The target is a plant protein from the lamiids, annotated as containing a plant-type leucine-rich repeat N-terminal domain; the sequence here may be just one domain of it.

Target: MHAVDSLKALSDNLVDPNNVLESWDSSLVNPCTWFHVTCNTNNNVIRIDLGNSGLSGQLVSDLGNLKHLQYLILSNNKLTGPIPTKLGGIPTLNQAFLLDNNPDPTRCA

The starting minibinder, 66 residues long: SPPPWNVRIEWSGELFRKLLRLREKVEDKEVYRRRARELVKEEGEDTEEVRESLEQFIEALFAPPQ

Backbone model:
Amino acid sequence: MHAVDSLKALSDNLVDPNNVLESWDSSLVNPCTWFHVTCNTNNNVIRIDLGNSGLSGQLVSDLGNLKHLQYLILSNNKLTGPIPTKLGGIPTLNQAFLLDNNPDPTRCA
Amino acid sequence: SPPPWNVRIEWSGELFRKLLRLREKVEDKEVYRRRARELVKEEGEDTEEVRESLEQFIEALFAPPQ
């Protein structure tokens, strides 16, 4: 139930020029049919995979409400601003947590 | 505008969570850096790769909001 609200808060704070988040329908009771969202058998969000999606904007503290989240993959995007410290309150978040934004390794040359 | 994040995190989830909780308690970036390095050593994850990614993480953690 509140997982939809937390992910809606995220999508509202992001700029999504590639429409990666177009399936994120906040009228649903849970986000478990949304593309890029994986749930366990109890319909708790365990994975969010938004790698290589052209997203910009900032993460939101509301992500800390996803208490079963195991993987948050955000690599190769254009995200900015501070990492929300409320993510530290997610007890299950202990694997392959990729915050690698969308750097071109040659861009500073 | 500030550059996007360039953070690779290949550490344990426990270390990652402890570093985020530390940020809630420490406002000064240089004090945070010192304490974070101690924490990495205490957790047994003190490698050159982890130290380098920690510096990138600190930059992201203290990045100003837009």

The site is mostly loop, taking in target Gln58, Leu59 and much of the stretch from Lys78 to Asn102, with a short helix from Thr85 to Gly89. Every structure and outcome below is a model's prediction, plausible but never measured. Each mutant is built on the incumbent, meaning the best design so far, and edits always refer to the binder.

According to the prediction, L20S binds the target worse than the starting design. Leu20, in the binder's first helix, packs against target Leu87 and Gly88, and with serine the model cannot place the binder reliably. A small polar side chain probably leaves that nonpolar patch uncovered.

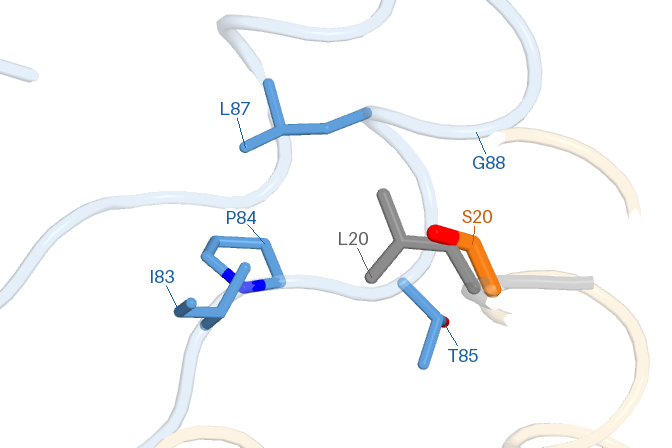
L20S beside target Thr85, Leu87 and Gly88, with the old side chain gray, the new one orange and target residues blue. Only one of the repeated predictions is pictured each time, with dashes for its possible hydrogen bonds; a bond that most other predictions lack is treated as absent in the text.

After P3E+R8Y, the binder is expected to gain affinity, and the pair is kept. Neither original loop residue has a steady contact. Now Tyr8 lies against target Asp100 and Arg107, Glu3 grazes target Thr80, and binder Pro2 settles onto that same threonine. The ring's broad surface is a plausible contributor, but the edits are not tested apart.

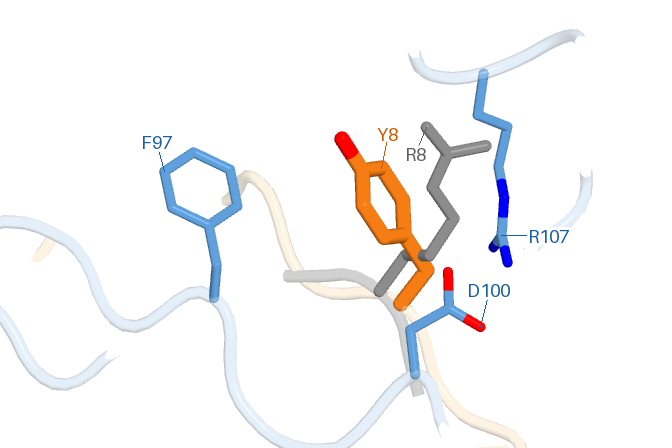
R8Y with target Phe97, Asp100 and Arg107.

With P4I+L61I, the modelled binder holds on more loosely than the incumbent. Loop residue Pro4 normally rests on target Lys78 and Asn101, while Leu61, in the third helix, only brushes target Pro82, Ile83 and Thr85. The mutant has no dependable pose, so either change in shape could be responsible.

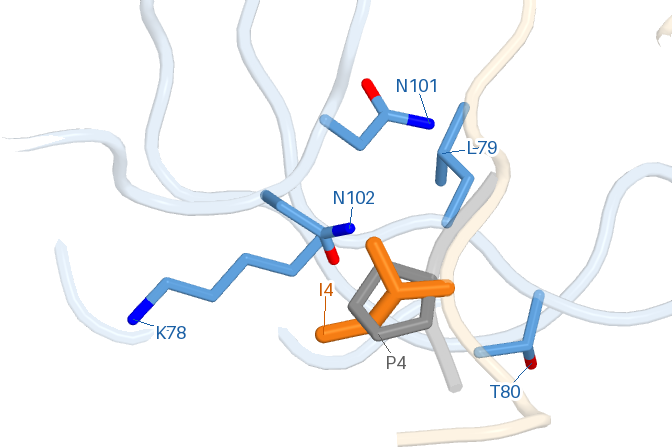
P4I with target Lys78, Thr80 and Asn101.

Set against the incumbent, A63E+P65E shows inferior predicted binding. In the binder's tail, Glu63 sits on target Gly81 as alanine did, and Glu65 packs against target Pro82, which proline only skimmed. The contacts don't explain the loss, though placing charges against uncharged surface may carry a cost.

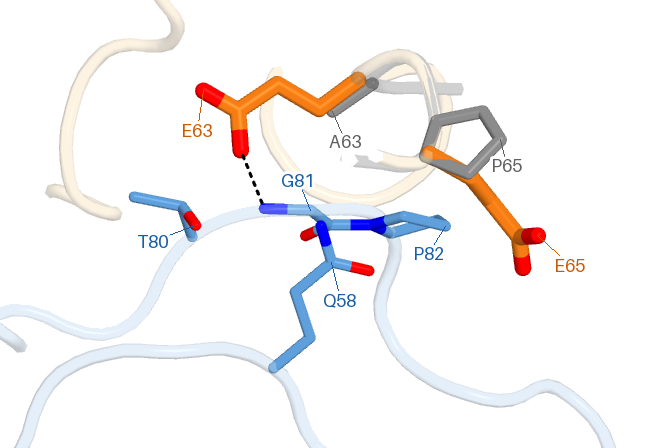
A63E+P65E with target Gln58, Gly81 and Pro82.

Computed binding after R17L is far weaker. Arg17, in the first helix, lies across target Gly88 and Pro91 and hydrogen-bonds to the backbone of target Leu93. Leucine has neither the reach nor a side-chain donor, which may be why the binder no longer finds a convincing pose.

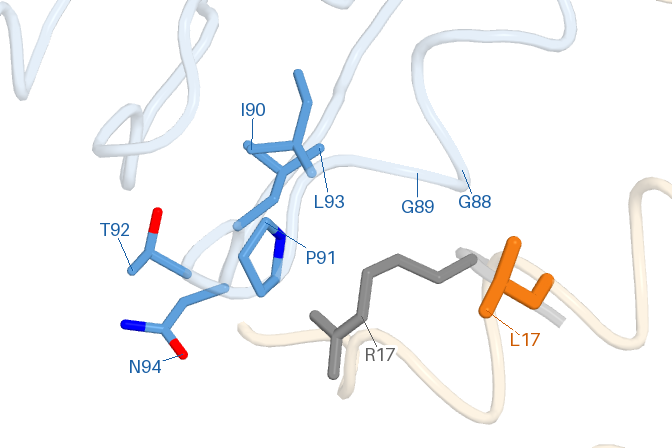
R17L with target Gly88, Pro91 and Leu93.

If Y8F+E24R is tested, the model says it should come out behind the incumbent. Phe8 keeps target Asp100 but loses Arg107. In the first helix, Arg24 still touches target Thr85 but lacks the hydrogen bond that glutamate made to it. Binder Val7 also loses its backbone bond to target Asp100, and binder Arg17 comes off target Pro91. Both edits remove side-chain oxygens, and either could matter.

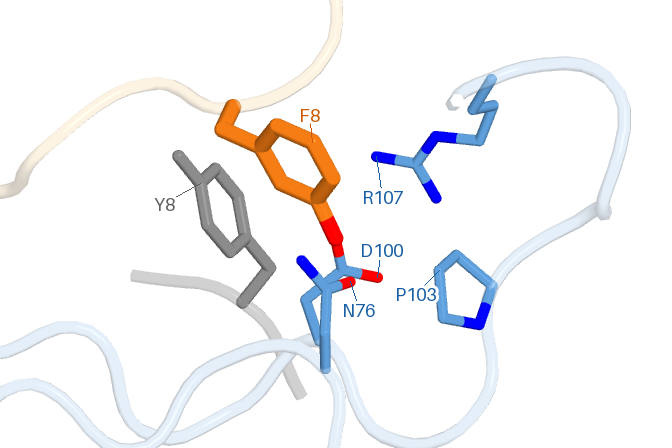
Y8F, with the old binder laid onto the new pose, near target Asp100 and Arg107.

The prediction has P4Y+E24W binding better than the incumbent, so both edits carry forward. Tyr4 keeps proline's contacts with target Lys78 and Asn101 and adds Thr80. Trp24 hydrogen-bonds to target Thr85, including its backbone, and spreads over Gly88 and Gly89. Glycines leave the backbone exposed, which plausibly suits a flat ring. The pair wins even though binder Pro2 and Tyr8 lose their packing.

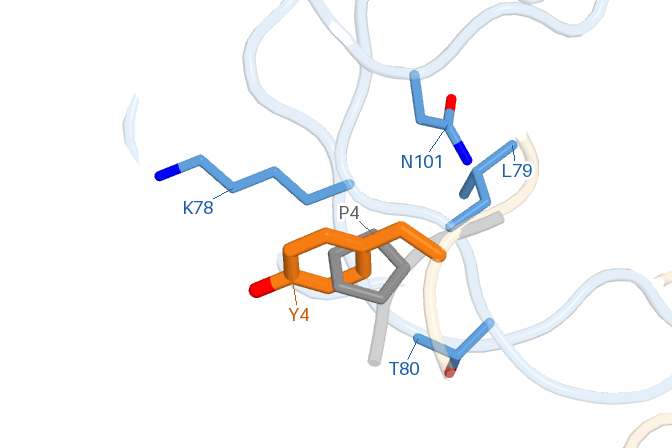
P4Y with target Lys78, Thr80 and Asn101.

After L20E+R23E, the model shows a large loss in affinity and no trustworthy pose. In the incumbent, Leu20 covers target Leu87 and Gly88, and Arg23, a helical turn along, leans on target Thr85. Burying a carboxylate in place of leucine is likely to be costly, although the charge reversal at 23 may contribute.

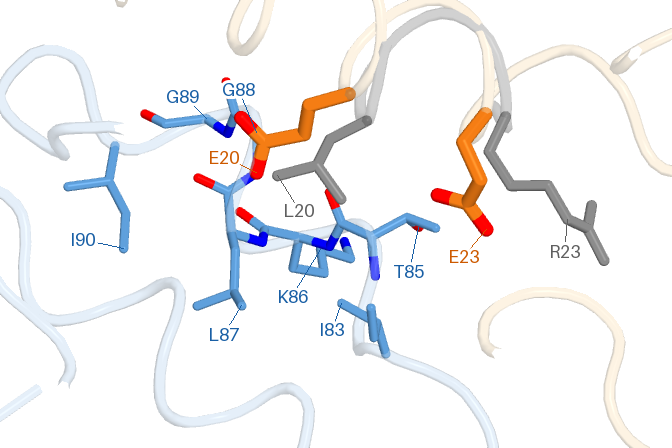
L20E+R23E, laid onto the earlier design's pose, with target Thr85, Leu87 and Gly88.

With L20V+P64S, the predicted hold on the target is far looser, and the docking becomes uncertain. Valine is hydrophobic but shorter than Leu20 and less comfortable in a helix, so it may fail to reach target Leu87 and Gly88. Pro64 only grazes target Gly81 and Pro82, but replacing it could also loosen the binder's tail.

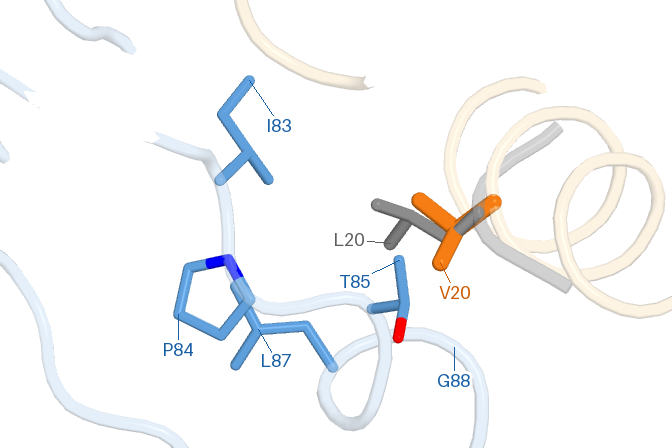
L20V with target Ile83, Leu87 and Gly88.

Compared with the incumbent, E10R+W11F has superior computed binding and takes its place. Little changes at the interface: in this binder loop, Glu10's faint contact with target Gln95 disappears, and Phe11 picks up an equally faint one that tryptophan lacked. The contacts don't account for the gain.

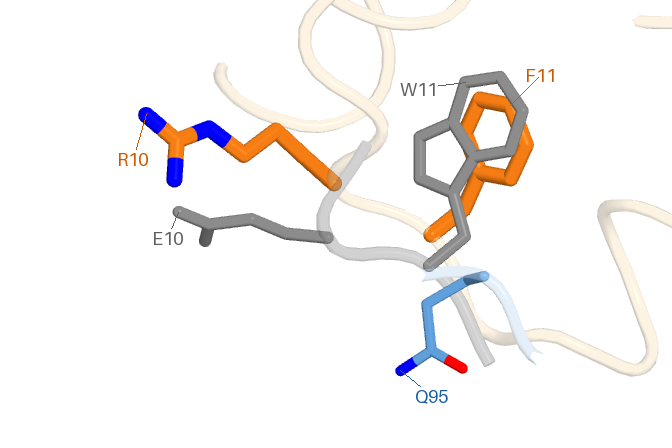
E10R+W11F near target Gln95.

Binding after Y4K+L20M is predicted to be much weaker, with no settled pose. Lysine removes the ring that rests on target Lys78 and Thr80 and puts like charges close together. Methionine swaps Leu20's branched shape for a flexible chain over target Leu87 and Gly88. Either could do the damage.

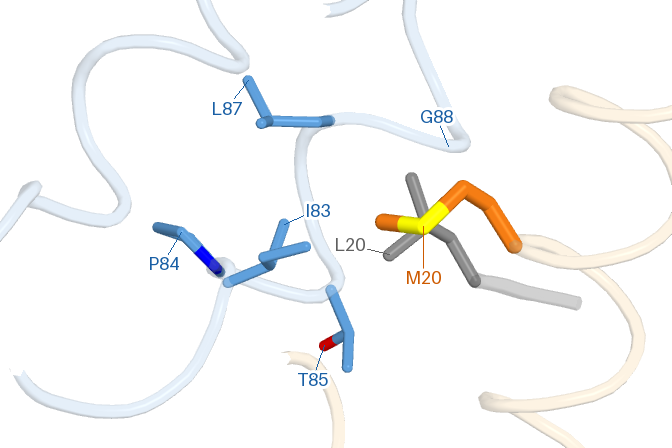
L20M with target Thr85, Leu87 and Gly88.

Put to the test, L61V is expected to come out ahead, and it becomes the incumbent. Val61 brushes target Pro82, Ile83 and Thr85 just as leucine did, but binder Leu20 now packs on Thr85 too. Perhaps the smaller side chain lets the helices seat more closely. That would fit the earlier loss with the larger isoleucine, though that mutant had another edit.

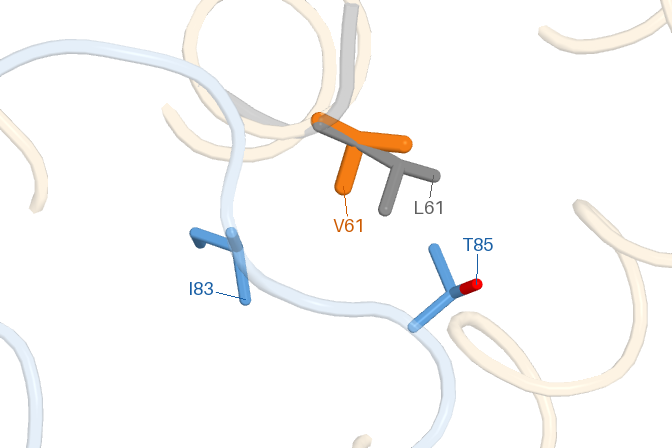
L61V with target Ile83 and Thr85.

According to the model, V7Y+P65A binds far worse than the incumbent. Val7 makes a backbone hydrogen bond with target Asp100, whereas Tyr7 merely skims Leu99 and Asp100. Binder Trp5 also loses its packing on target Leu59 and its bonds to the backbone of Leu79 and Gly81. Ala65 keeps proline's light contacts, so I suspect the bulky tyrosine of displacing the N-terminal loop.

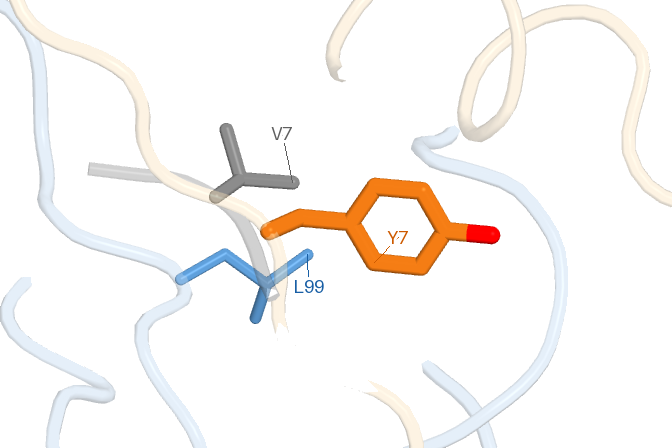
V7Y with target Leu99.

After I9M+L20F, predicted affinity drops steeply and the model cannot settle on a pose. Loop residue Ile9 has only slight contact with target Ala96, while Leu20 is fitted against target Thr85, Leu87 and Gly88. A phenyl ring may be too large there, though this pair cannot establish that.

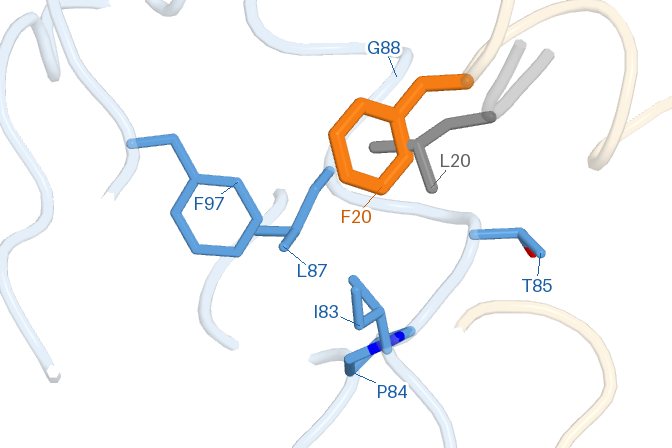
L20F with target Thr85, Leu87, Gly88 and Phe97.

With Y8P+V61L, the binder is modelled as holding on much more loosely. Pro8 loses tyrosine's light touch on target Leu99, and restoring Leu61 coincides with binder Leu20 leaving target Thr85. Binder Trp5 and Val7 gain packing on target Leu99, and Trp5 on Gly81, without rescuing the design. The reversion undoes an earlier gain, and proline may also strain the loop.

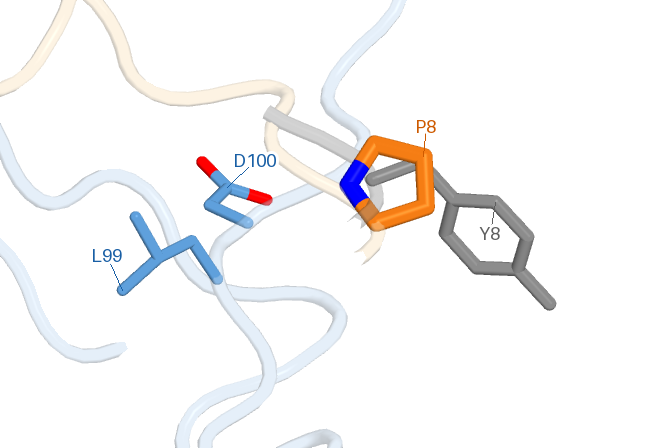
Y8P with target Leu99 and Asp100.

When L20F alone is set against the incumbent, its predicted binding is far inferior. Leucine's fit against target Thr85, Leu87 and Gly88 again gives way to an uncertain pose, so this edit needs no help from I9M to do harm. Together with the serine result, it suggests that size and shape matter here as well as hydrophobicity.

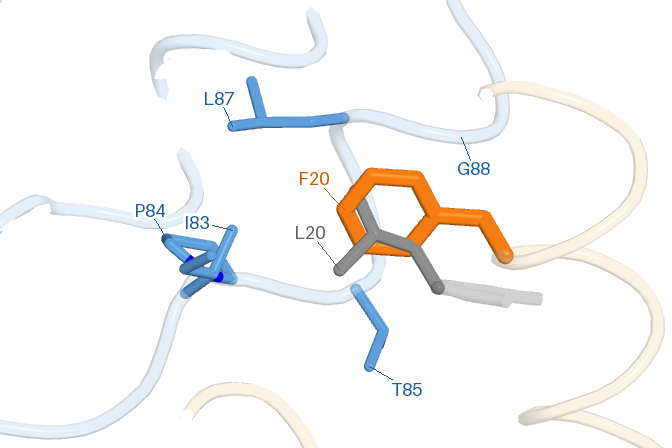
L20F with target Ile83, Thr85, Leu87 and Gly88.

Modelled binding after F11V is weaker. Phe11 has no steady target contact in the incumbent, and Val11 just grazes target Gln95. Elsewhere, binder Phe16 loses target Leu93 while binder Ala63 gains target Pro82. The effect looks indirect, with the phenyl ring perhaps helping to position the first helix.

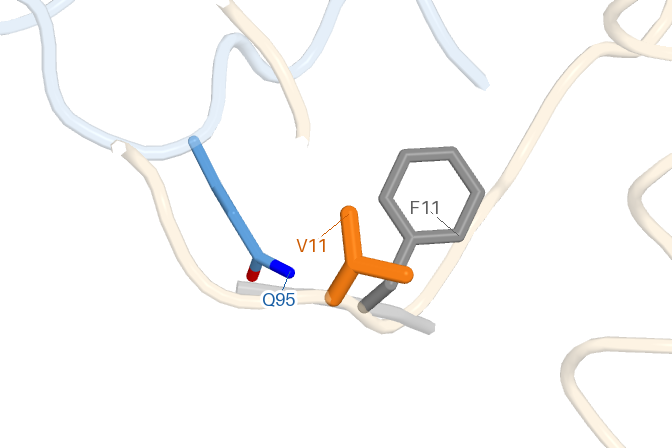
F11V near target Gln95.

If W5F+R21K is tested, it is predicted to finish far behind the incumbent. Trp5 packs against target Leu59, Leu79, Thr80 and Ile83 and hydrogen-bonds to the backbone of Leu79 and Gly81. Phe5 instead lies on Thr80 and Gly81 and bonds through its backbone to Asn101, while binder Val7 gains a backbone bond with target Leu99, suggesting a shifted loop. In the first helix, Lys21 still touches target Gly88 but loses arginine's bond to its backbone. Both edits give up specific interactions, so the blame cannot be divided.

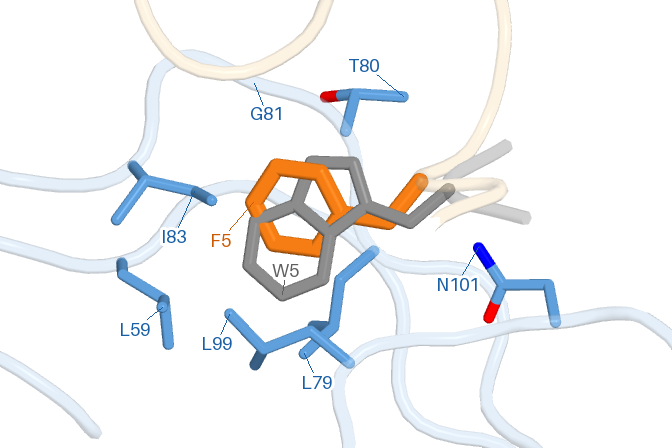
W5F with target Leu59, Leu79, Gly81, Ile83 and Asn101.

The best design overall is P3E+P4Y+R8Y+E10R+W11F+E24W+L61V, which is predicted to bind far better than the start, with a confidently modelled interface.

Its sequence: SPEYWNVYIRFSGELFRKLLRLRWKVEDKEVYRRRARELVKEEGEDTEEVRESLEQFIEAVFAPPQ

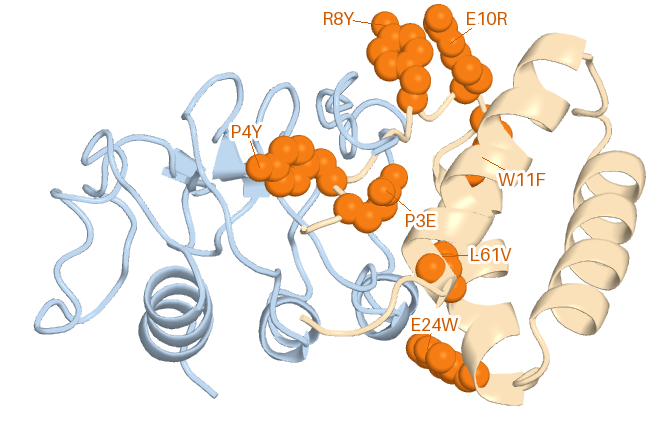
The final complex, with the target pale blue, the binder pale orange and side chains that differ from the start as orange spheres.

The predictions favor a binder whose first helix fits closely along target Thr85 to Asn94. The clearest requirements are leucine at 20, against target Thr85, Leu87 and Gly88, and arginine at 17, reaching the backbone of target Leu93. Around them, binder Trp24 covers target Thr85 and Gly89, Arg21 bonds to Gly88, Arg23 rests on Thr85, Phe16 meets Leu93, and Gly13 pairs with the backbone of Asn94.

In the binder's N-terminal loop, the model favors Tyr4 over target Lys78 and Thr80, Trp5 against Leu59, Leu79 and Ile83, and a compact Val7 with its backbone bonded to Asp100, although that evidence comes from paired edits. Binder Phe57 and Ala60 cover target Ile83, and the tail lies along Gln58, Thr80 and Gly81. Valine beats leucine at 61 and phenylalanine beats valine at 11, despite little direct contact.

Going by these predictions, avoid replacing Leu20, trading Arg17 for a shorter nonpolar residue, or adding glutamates at 63 and 65 together, and be wary of any edit that disturbs the backbone hydrogen bonds of Trp5 and Val7.